Client: The target is a DUF3077 domain-containing protein from Pseudomonas: MFKVTPNPLIVNSYETFSSVSALLLDLSEALTGKQRDVALAIHQLSELGVLLVDKLMEREADQGL

My starting antibody Fv is: VH: EVQLVESGGGLVQPGGSLRLSCAASGLTVSSSPMSWVRQAPGKGLEWVSVFRKSGKTYNADSVKGRFTISRDNSKNTLYLQMNSLRAEDTAVYYCARVGDFSAMDVWGQGTTVTVSS VL: DIQMTQSPSSLSASVGDRVTITCRASQSVYRRLNWYQQKPGKAPKLLIYAATRLQSGVPSRFSGSGSGTDFTLTISSLQPEDFAIYYCQERDLYSGTTTFGPGTKVDIK

Computed backbone of the complex, before any changes:
């Protein structure tokens, strides 16, 4: 039996947001003050991106992909 | 307060049937996927069944054809109908809400099913 | 189904120790990897979701890392209430199946 794989656009988006999130968290450790606050804010936006893409993946799976 | 309460467990002979119930309060069973997870004595967690928000259902291979998950929205209750029970079905059965990333973020206390002659 | 392994199967540690538990999936689960704690006689409790995100109400000494196939749960400074069994969990959306790891028991030394 062959398993269905997710849409490559969804997978790439998932990995892109996850990578941006990890990079911004790492960057924030090297920053202070306002710059660190901005890096952490971008990190949180990227985490929201991961969540939204995961919901798209779930919706695609429910619709029979 | 969000709560899931399982009931309907008991002692049953092999080949028998039971229906488990999971009553929800503080959450709506139709608003998220709901799952059954079991744990045999001294063993790890084993997923049993899921009722997806879409209405699709999935069962573990070990229970396919024997167990049926269902939902009654008016009673805010999830069910697990278990037929053709076997000794290996002996376990504590948990009801869980499935949240983001398929994480089970609300669990009931469990109800015990013992299948023994 | 996706096969899940956990390492070690058990460990003994002292209060204050740093504890690391690993989980490996037989194929990529992306970030759909969740961690649970279970104490004797109790239902499991969600600790970490999406590989790295701390569940509300969980102490900050718990952290998760990894993506794809290899994942780690870390307790930075073990507390008396952390002696439990820890499970990882994934879900294959397309087959509809869910798999738990076999568990890692953390005992008092």
């Amino acid at each position: 039996m062959f398993k269905v794989t997710p849409n490559p656009l969804i997978v790439n988006s998932y990995e892109t947001f996850s990578s941006v999130s990890a990079l911004l968290l790492d960057l924030s450790e090297a920053l202070t003050g306002k710059q660190r606050d901005v890096a952490l804010a971008i990190h949180q936006l990227s985490e929201l991106g991961v969540l939204l893409v995961d919901k798209l993946m779930e919706r695609e799976a429910d619709q029979g992909l | 307060e969000v709560q899931l309460v399982e009931s309907g467990g008991g002692l049953v002979q092999p080949g028998g049937s039971l229906r488990l119930s999971c009553a929800a309060s503080g959450l709506t069973v139709s608003s998220s996927p709901m799952s059954w997870v079991r744990q045999a004595p001294g063993k790890g967690l084993e997923w049993v069944s899921v009722f997806r928000k879409s209405g699709k259902t999935y069962n573990a291979d070990s229970v396919k054809g024997r167990f049926t998950i269902s939902r009654d929205n008016s009673k805010n209750t999830l069910y697990l109908q278990m037929n053709s029970l076997r000794a290996e079905d002996t376990a504590v059965y948990y009801c869980a809400r499935v949240g983001d990333f398929s994480a089970m973020d609300v669990w009931g206390q469990g109800t015990t099913v013992t299948v023994s002659s | 189904d996706i096969q899940m392994t956990q390492s070690p199967s058990s460990l003994s540690a002292s209060v204050g120790d740093r504890v690391t538990i690993t989980c490996r999936a037989s194929q990529s689960v992306y970030r759909r990897l969740n961690w649970y704690q279970q104490k004797p006689g109790k239902a499991p409790k969600l600790l970490i979701y999406a590989a790295t995100r701390l569940q509300s109400g969980v102490p900050s000494r718990f952290s998760g890392s990894g993506s794809g196939t290899d994942f780690t749960l870390t307790i930075s400074s073990l507390q008396p209430e952390d002696f439990a069994i820890y499970y990882c969990q994934e879900r294959d959306l397309y087959s509809g199946t869910t798999t738990f790891g076999p568990g890692t028991k953390v005992d008092i030394k």

Where does it sit?

Consultant: Mainly on a helical surface, where hydrophobic V50, L51 and M57 lie among charged E47, D54, K55, E58 and D62. V11, Y14 and the loop residues V4 and P6 extend the site. Target residues are unprefixed, H: and L: mark the heavy and light chains, and numbering is sequential along each. All structures and outcomes here are computed, not measured.

Client: Does H:S54T/H:D100S compromise recognition of the target?

Consultant: Yes, predicted recognition suffers badly. Originally H:S54 rests against D62, while H:D100 in CDR-H3 lies against L51 and forms a salt bridge with K55. The variant has no reliable pose. Losing that charge pair may matter, but the swaps can't be separated.

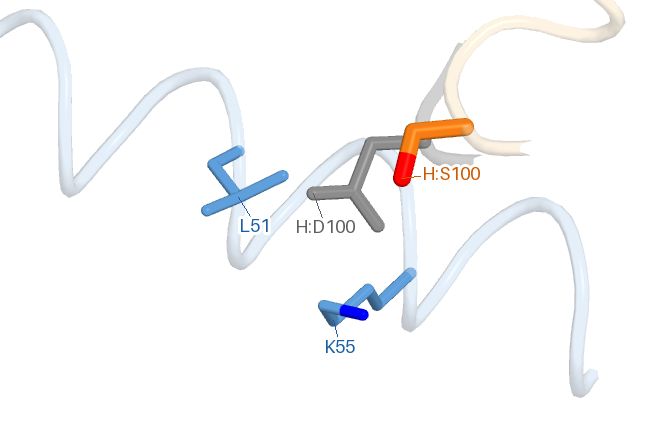
H:D100S beside L51 and K55, with the old side chain gray, the new one orange and target residues blue. The close-ups each come from a single predicted structure, whose polar contacts are dashed; the text follows the consensus of the predictions, so the two can differ.

Client: Would L:D92P hurt the binder's grip?

Consultant: Yes, it is expected to weaken binding. This CDR-L3 position loses its salt bridge to K3. Nearby, L:Y30 leaves P6 and L:L93 shifts from E58 toward P6, suggesting that rigid proline disturbs the loops.

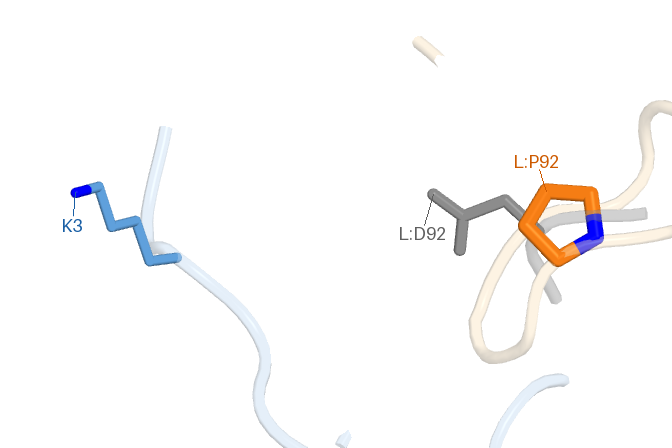
L:D92P with target K3.

Client: Should H:D100Y/L:R32F be avoided?

Consultant: Yes, predicted binding drops steeply, and no dependable pose emerges. Aromatic rings can't reproduce the salt bridges from H:D100 to K55 and from L:R32, in CDR-L1, to D54. Either loss could be responsible.

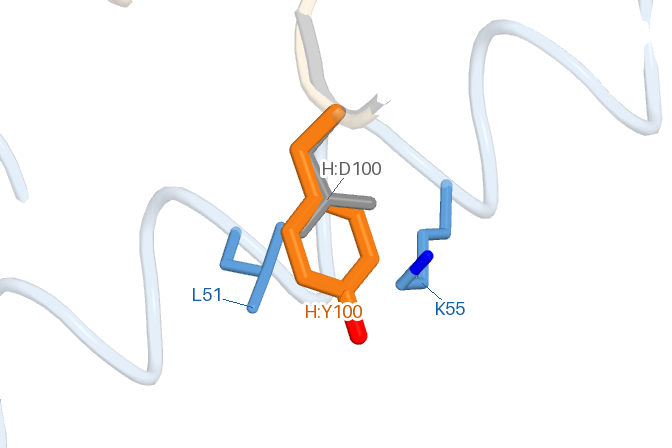
H:D100Y near L51 and K55, with the variant laid onto the earlier design's pose.

Client: Assuming L:Y30V/L:R31K were built, would it beat the running best?

Consultant: Probably not; it is predicted to fall short. L:Y30 spreads across P6, V11, Y14 and M57, whereas valine reaches only Y14. L:R31 lies against Y14 and V50 and pairs with E47, but lysine merely grazes Y14. New heavy-chain contacts with D62 apparently don't compensate.

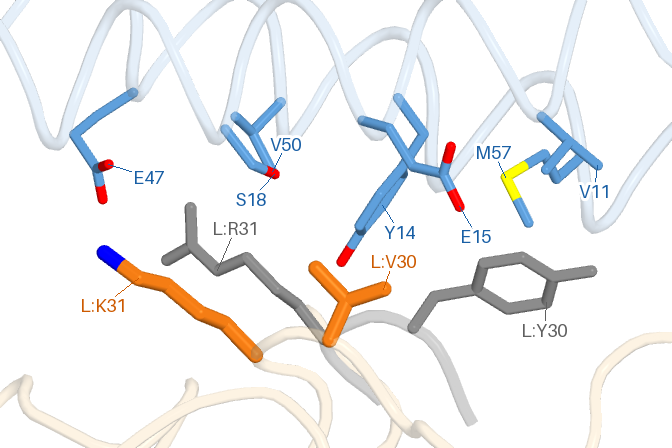
L:Y30V/L:R31K amid target residues including V11, Y14, E47, V50 and M57.

Client: Does L:T52I compromise recognition?

Consultant: No, predicted recognition improves, making this the running best. Threonine at this CDR-L2 position has no lasting contact, while isoleucine brushes S21 and E47. Extra nonpolar surface at the rim may help, though the contact is light.

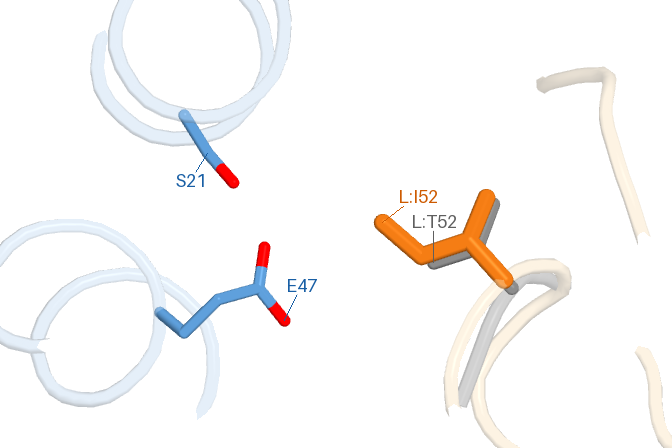
L:T52I with S21 and E47.

Client: Would adding H:P33E/H:S102T hurt the grip?

Consultant: No, modelled binding holds about steady, so the running best stays. Neither original residue consistently touches the target, nor does the new threonine in CDR-H3. The glutamate in CDR-H1 brings a like charge near E58, with no evident net cost.

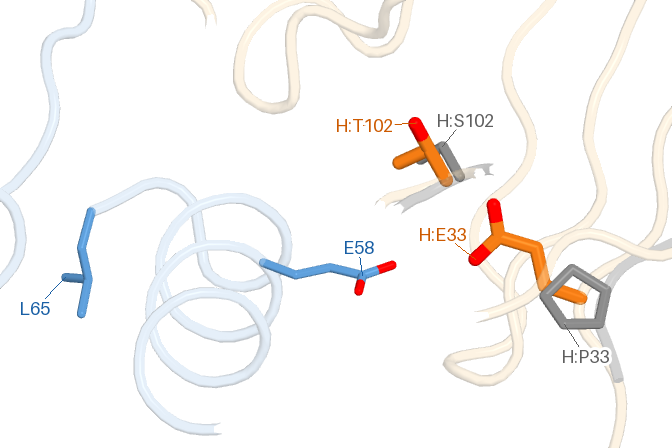
H:P33E/H:S102T with E58 and L65.

Client: Should H:P33L/L:R32M be avoided?

Consultant: Yes, predicted binding falls sharply. Leucine only skims E58. Methionine gives up the D54 salt bridge and settles against Y14 and M57, while the pose shifts and L:Y30 loses M57. I suspect arginine helps hold the binder in register, although this pair doesn't isolate it.

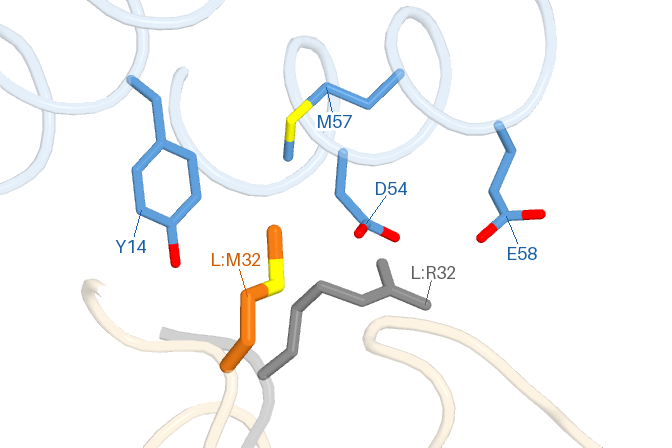
L:R32M with Y14, D54, M57 and E58.

Client: If L:R32K/L:Y94N were built, would it beat the running best?

Consultant: Probably not; its computed binding is weaker. Lysine keeps the D54 salt bridge and adds one to E58. In CDR-L3, however, L:Y94 covers V4, P6 and A61, while asparagine just brushes K3, V4 and T5. The missing ring looks the likelier cause.

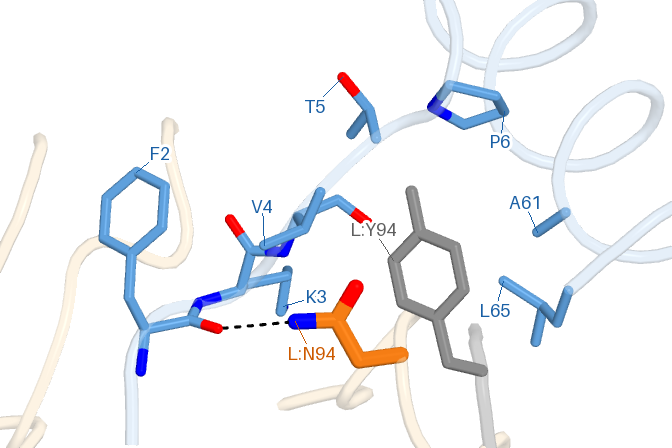
L:Y94N among target residues including K3, V4, T5, P6 and A61.

Client: Does L:R91G/L:D92N compromise recognition?

Consultant: No, recognition improves in the prediction, and this becomes the running best. Neither CDR-L3 position has a steady target contact before or after, since the K3 salt bridge has already faded in the L:T52I design. L:I52 now sits more firmly against E47. An indirect effect on loop shape is plausible, but neither swap can be credited alone.

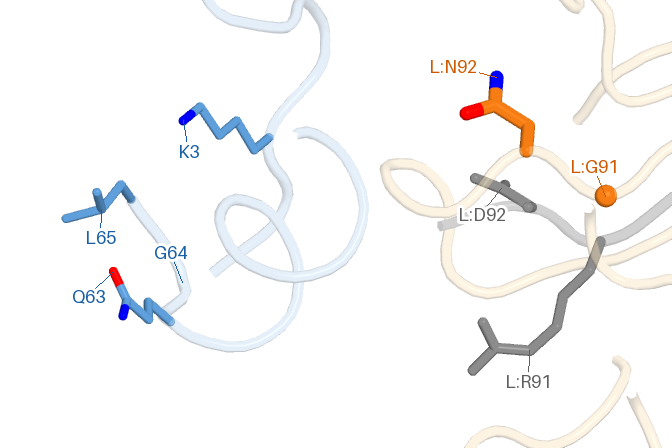
L:R91G/L:D92N with K3, Q63, G64 and L65.

Client: Would L:Y30E/L:R31Y hurt the grip?

Consultant: Yes, it is predicted to weaken binding greatly, leaving no convincing pose. Glutamate puts a charge where tyrosine covers V11, Y14 and M57, and the new tyrosine can't replace arginine's salt bridge to E47. Both seem poor chemical matches.

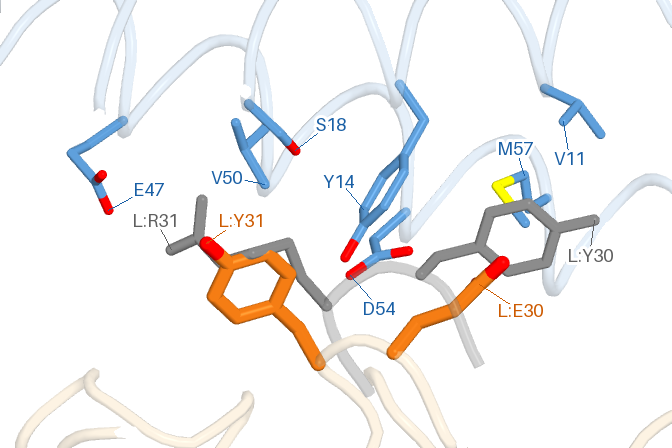
L:Y30E/L:R31Y with target residues including V11, Y14, E47, V50 and M57.

Client: Should H:V29F/L:T98S be avoided?

Consultant: No, it boosts predicted binding and is carried forward as the running best. These positions, in CDR-H1 and CDR-L3, make no persistent target contact in either form, so contacts don't explain the gain.

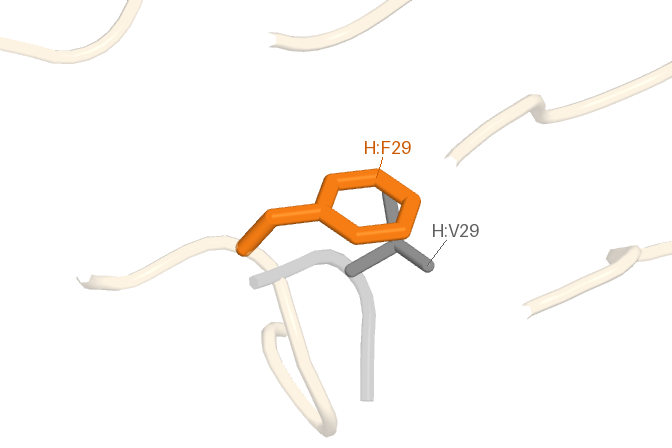
H:V29F, with no target residue close enough to be drawn.

Client: Assuming L:R32N/L:Y94S were built, would it beat the running best?

Consultant: Probably not; it is predicted to fall far short, with no trustworthy pose. Neutral asparagine can't form the D54 salt bridge. Serine is much smaller than L:Y94, which by now lies against V4, P6, M57 and A61 and hydrogen-bonds to E60.

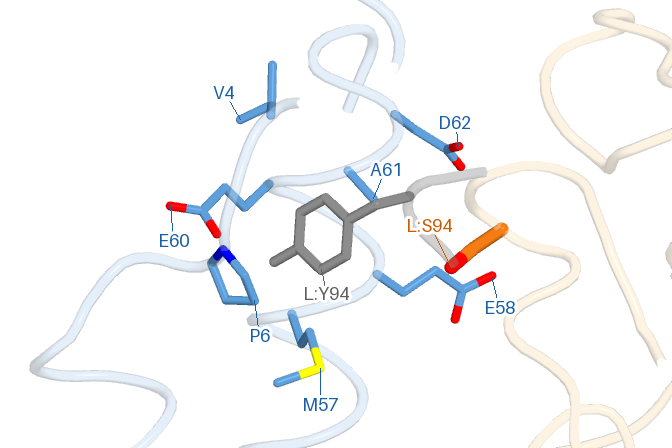
L:Y94S near V4, P6, M57, E60 and A61, with the variant laid onto the earlier design's pose.

Client: Does H:F101G compromise recognition?

Consultant: Yes, severely, according to the prediction. This CDR-H3 phenylalanine presses against V50, L51 and D54, and glycine keeps none of that. H:D100 also loses L51, and L:I52 loses E47. As a lone swap, it points to the ring as a hydrophobic anchor, though glycine may also loosen the loop.

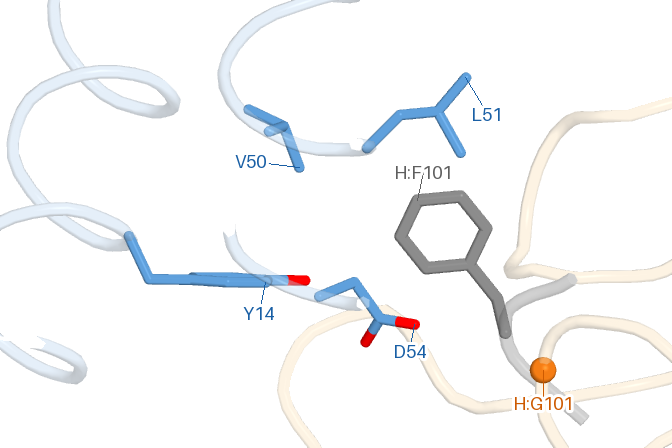
H:F101G with Y14, V50, L51 and D54.

Client: Would L:Y94T hurt the grip?

Consultant: Yes, binding is expected to weaken. Threonine keeps only P6, giving up V4, M57, A61 and the hydrogen bond to E60, and a new salt bridge from L:R32 to E58 doesn't make up for it. Tyrosine's reach between the target's loop and helix seems to be what counts.

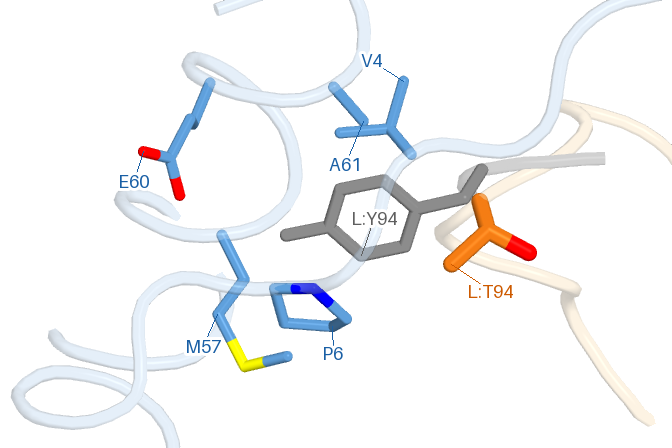
L:Y94T with V4, P6, M57, E60 and A61.

Client: Should L:I52T/L:Y94S be avoided?

Consultant: Yes, predicted binding drops. The restored threonine hardly reaches E47, and serine trades tyrosine's broad contact for a glancing one with K3. The decline is smaller than with L:R32N/L:Y94S, hinting that the arginine swap contributed there.

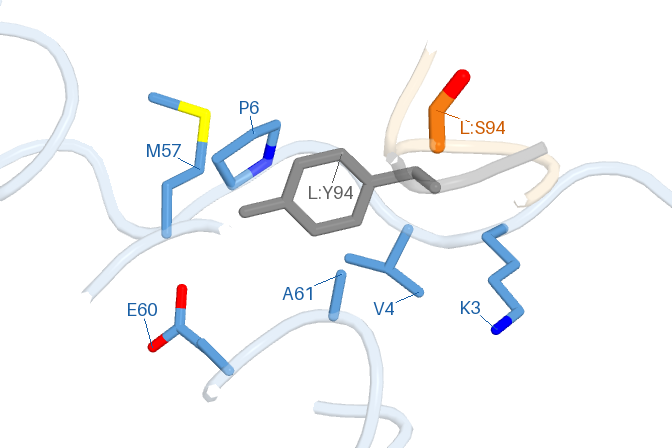
L:Y94S with K3, V4, P6, M57, E60 and A61.

Client: Which design comes out best overall?

Consultant: The one carrying H:V29F/L:T52I/L:R91G/L:D92N/L:T98S. It has a confidently modelled interface and is predicted to bind far better than the start. Its sequence is: VH: EVQLVESGGGLVQPGGSLRLSCAASGLTFSSSPMSWVRQAPGKGLEWVSVFRKSGKTYNADSVKGRFTISRDNSKNTLYLQMNSLRAEDTAVYYCARVGDFSAMDVWGQGTTVTVSS VL: DIQMTQSPSSLSASVGDRVTITCRASQSVYRRLNWYQQKPGKAPKLLIYAAIRLQSGVPSRFSGSGSGTDFTLTISSLQPEDFAIYYCQEGNLYSGTSTFGPGTKVDIK

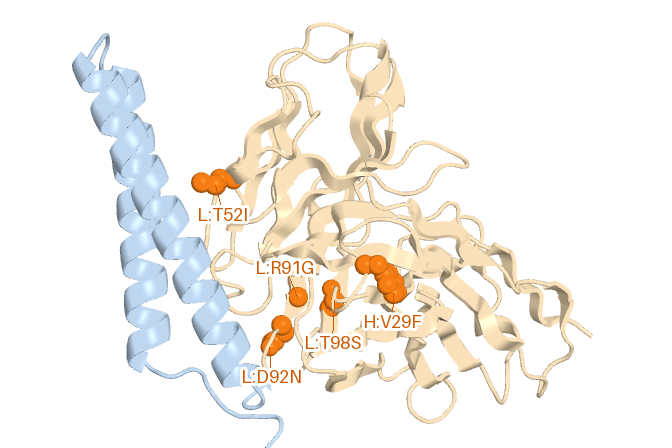
The whole final complex, with the target pale blue, the binder pale orange and side chains that differ from the start as orange spheres.

Client: So what does this target want from a binder?

Consultant: The predictions favor large aromatic side chains on its hydrophobic patches: H:F101 on V50 and L51, L:Y94 across V4, P6, M57 and A61, and L:Y30 over V11, Y14 and M57. Single swaps support the first two, while the evidence for L:Y30 comes from pairs.

Around these, they favor complementary charges: L:R31 and L:R53 at E47, L:R32 at D54, H:R52 at D62 and H:D100 at K55. Those changed were only swapped in pairs, and L:R53 and H:R52 are untested. The predicted gains come from isoleucine at L:52 and from swaps outside direct contact, with the core left intact. Avoid shrinking the aromatic anchors, neutralizing those salt-bridge partners, or putting proline at L:92.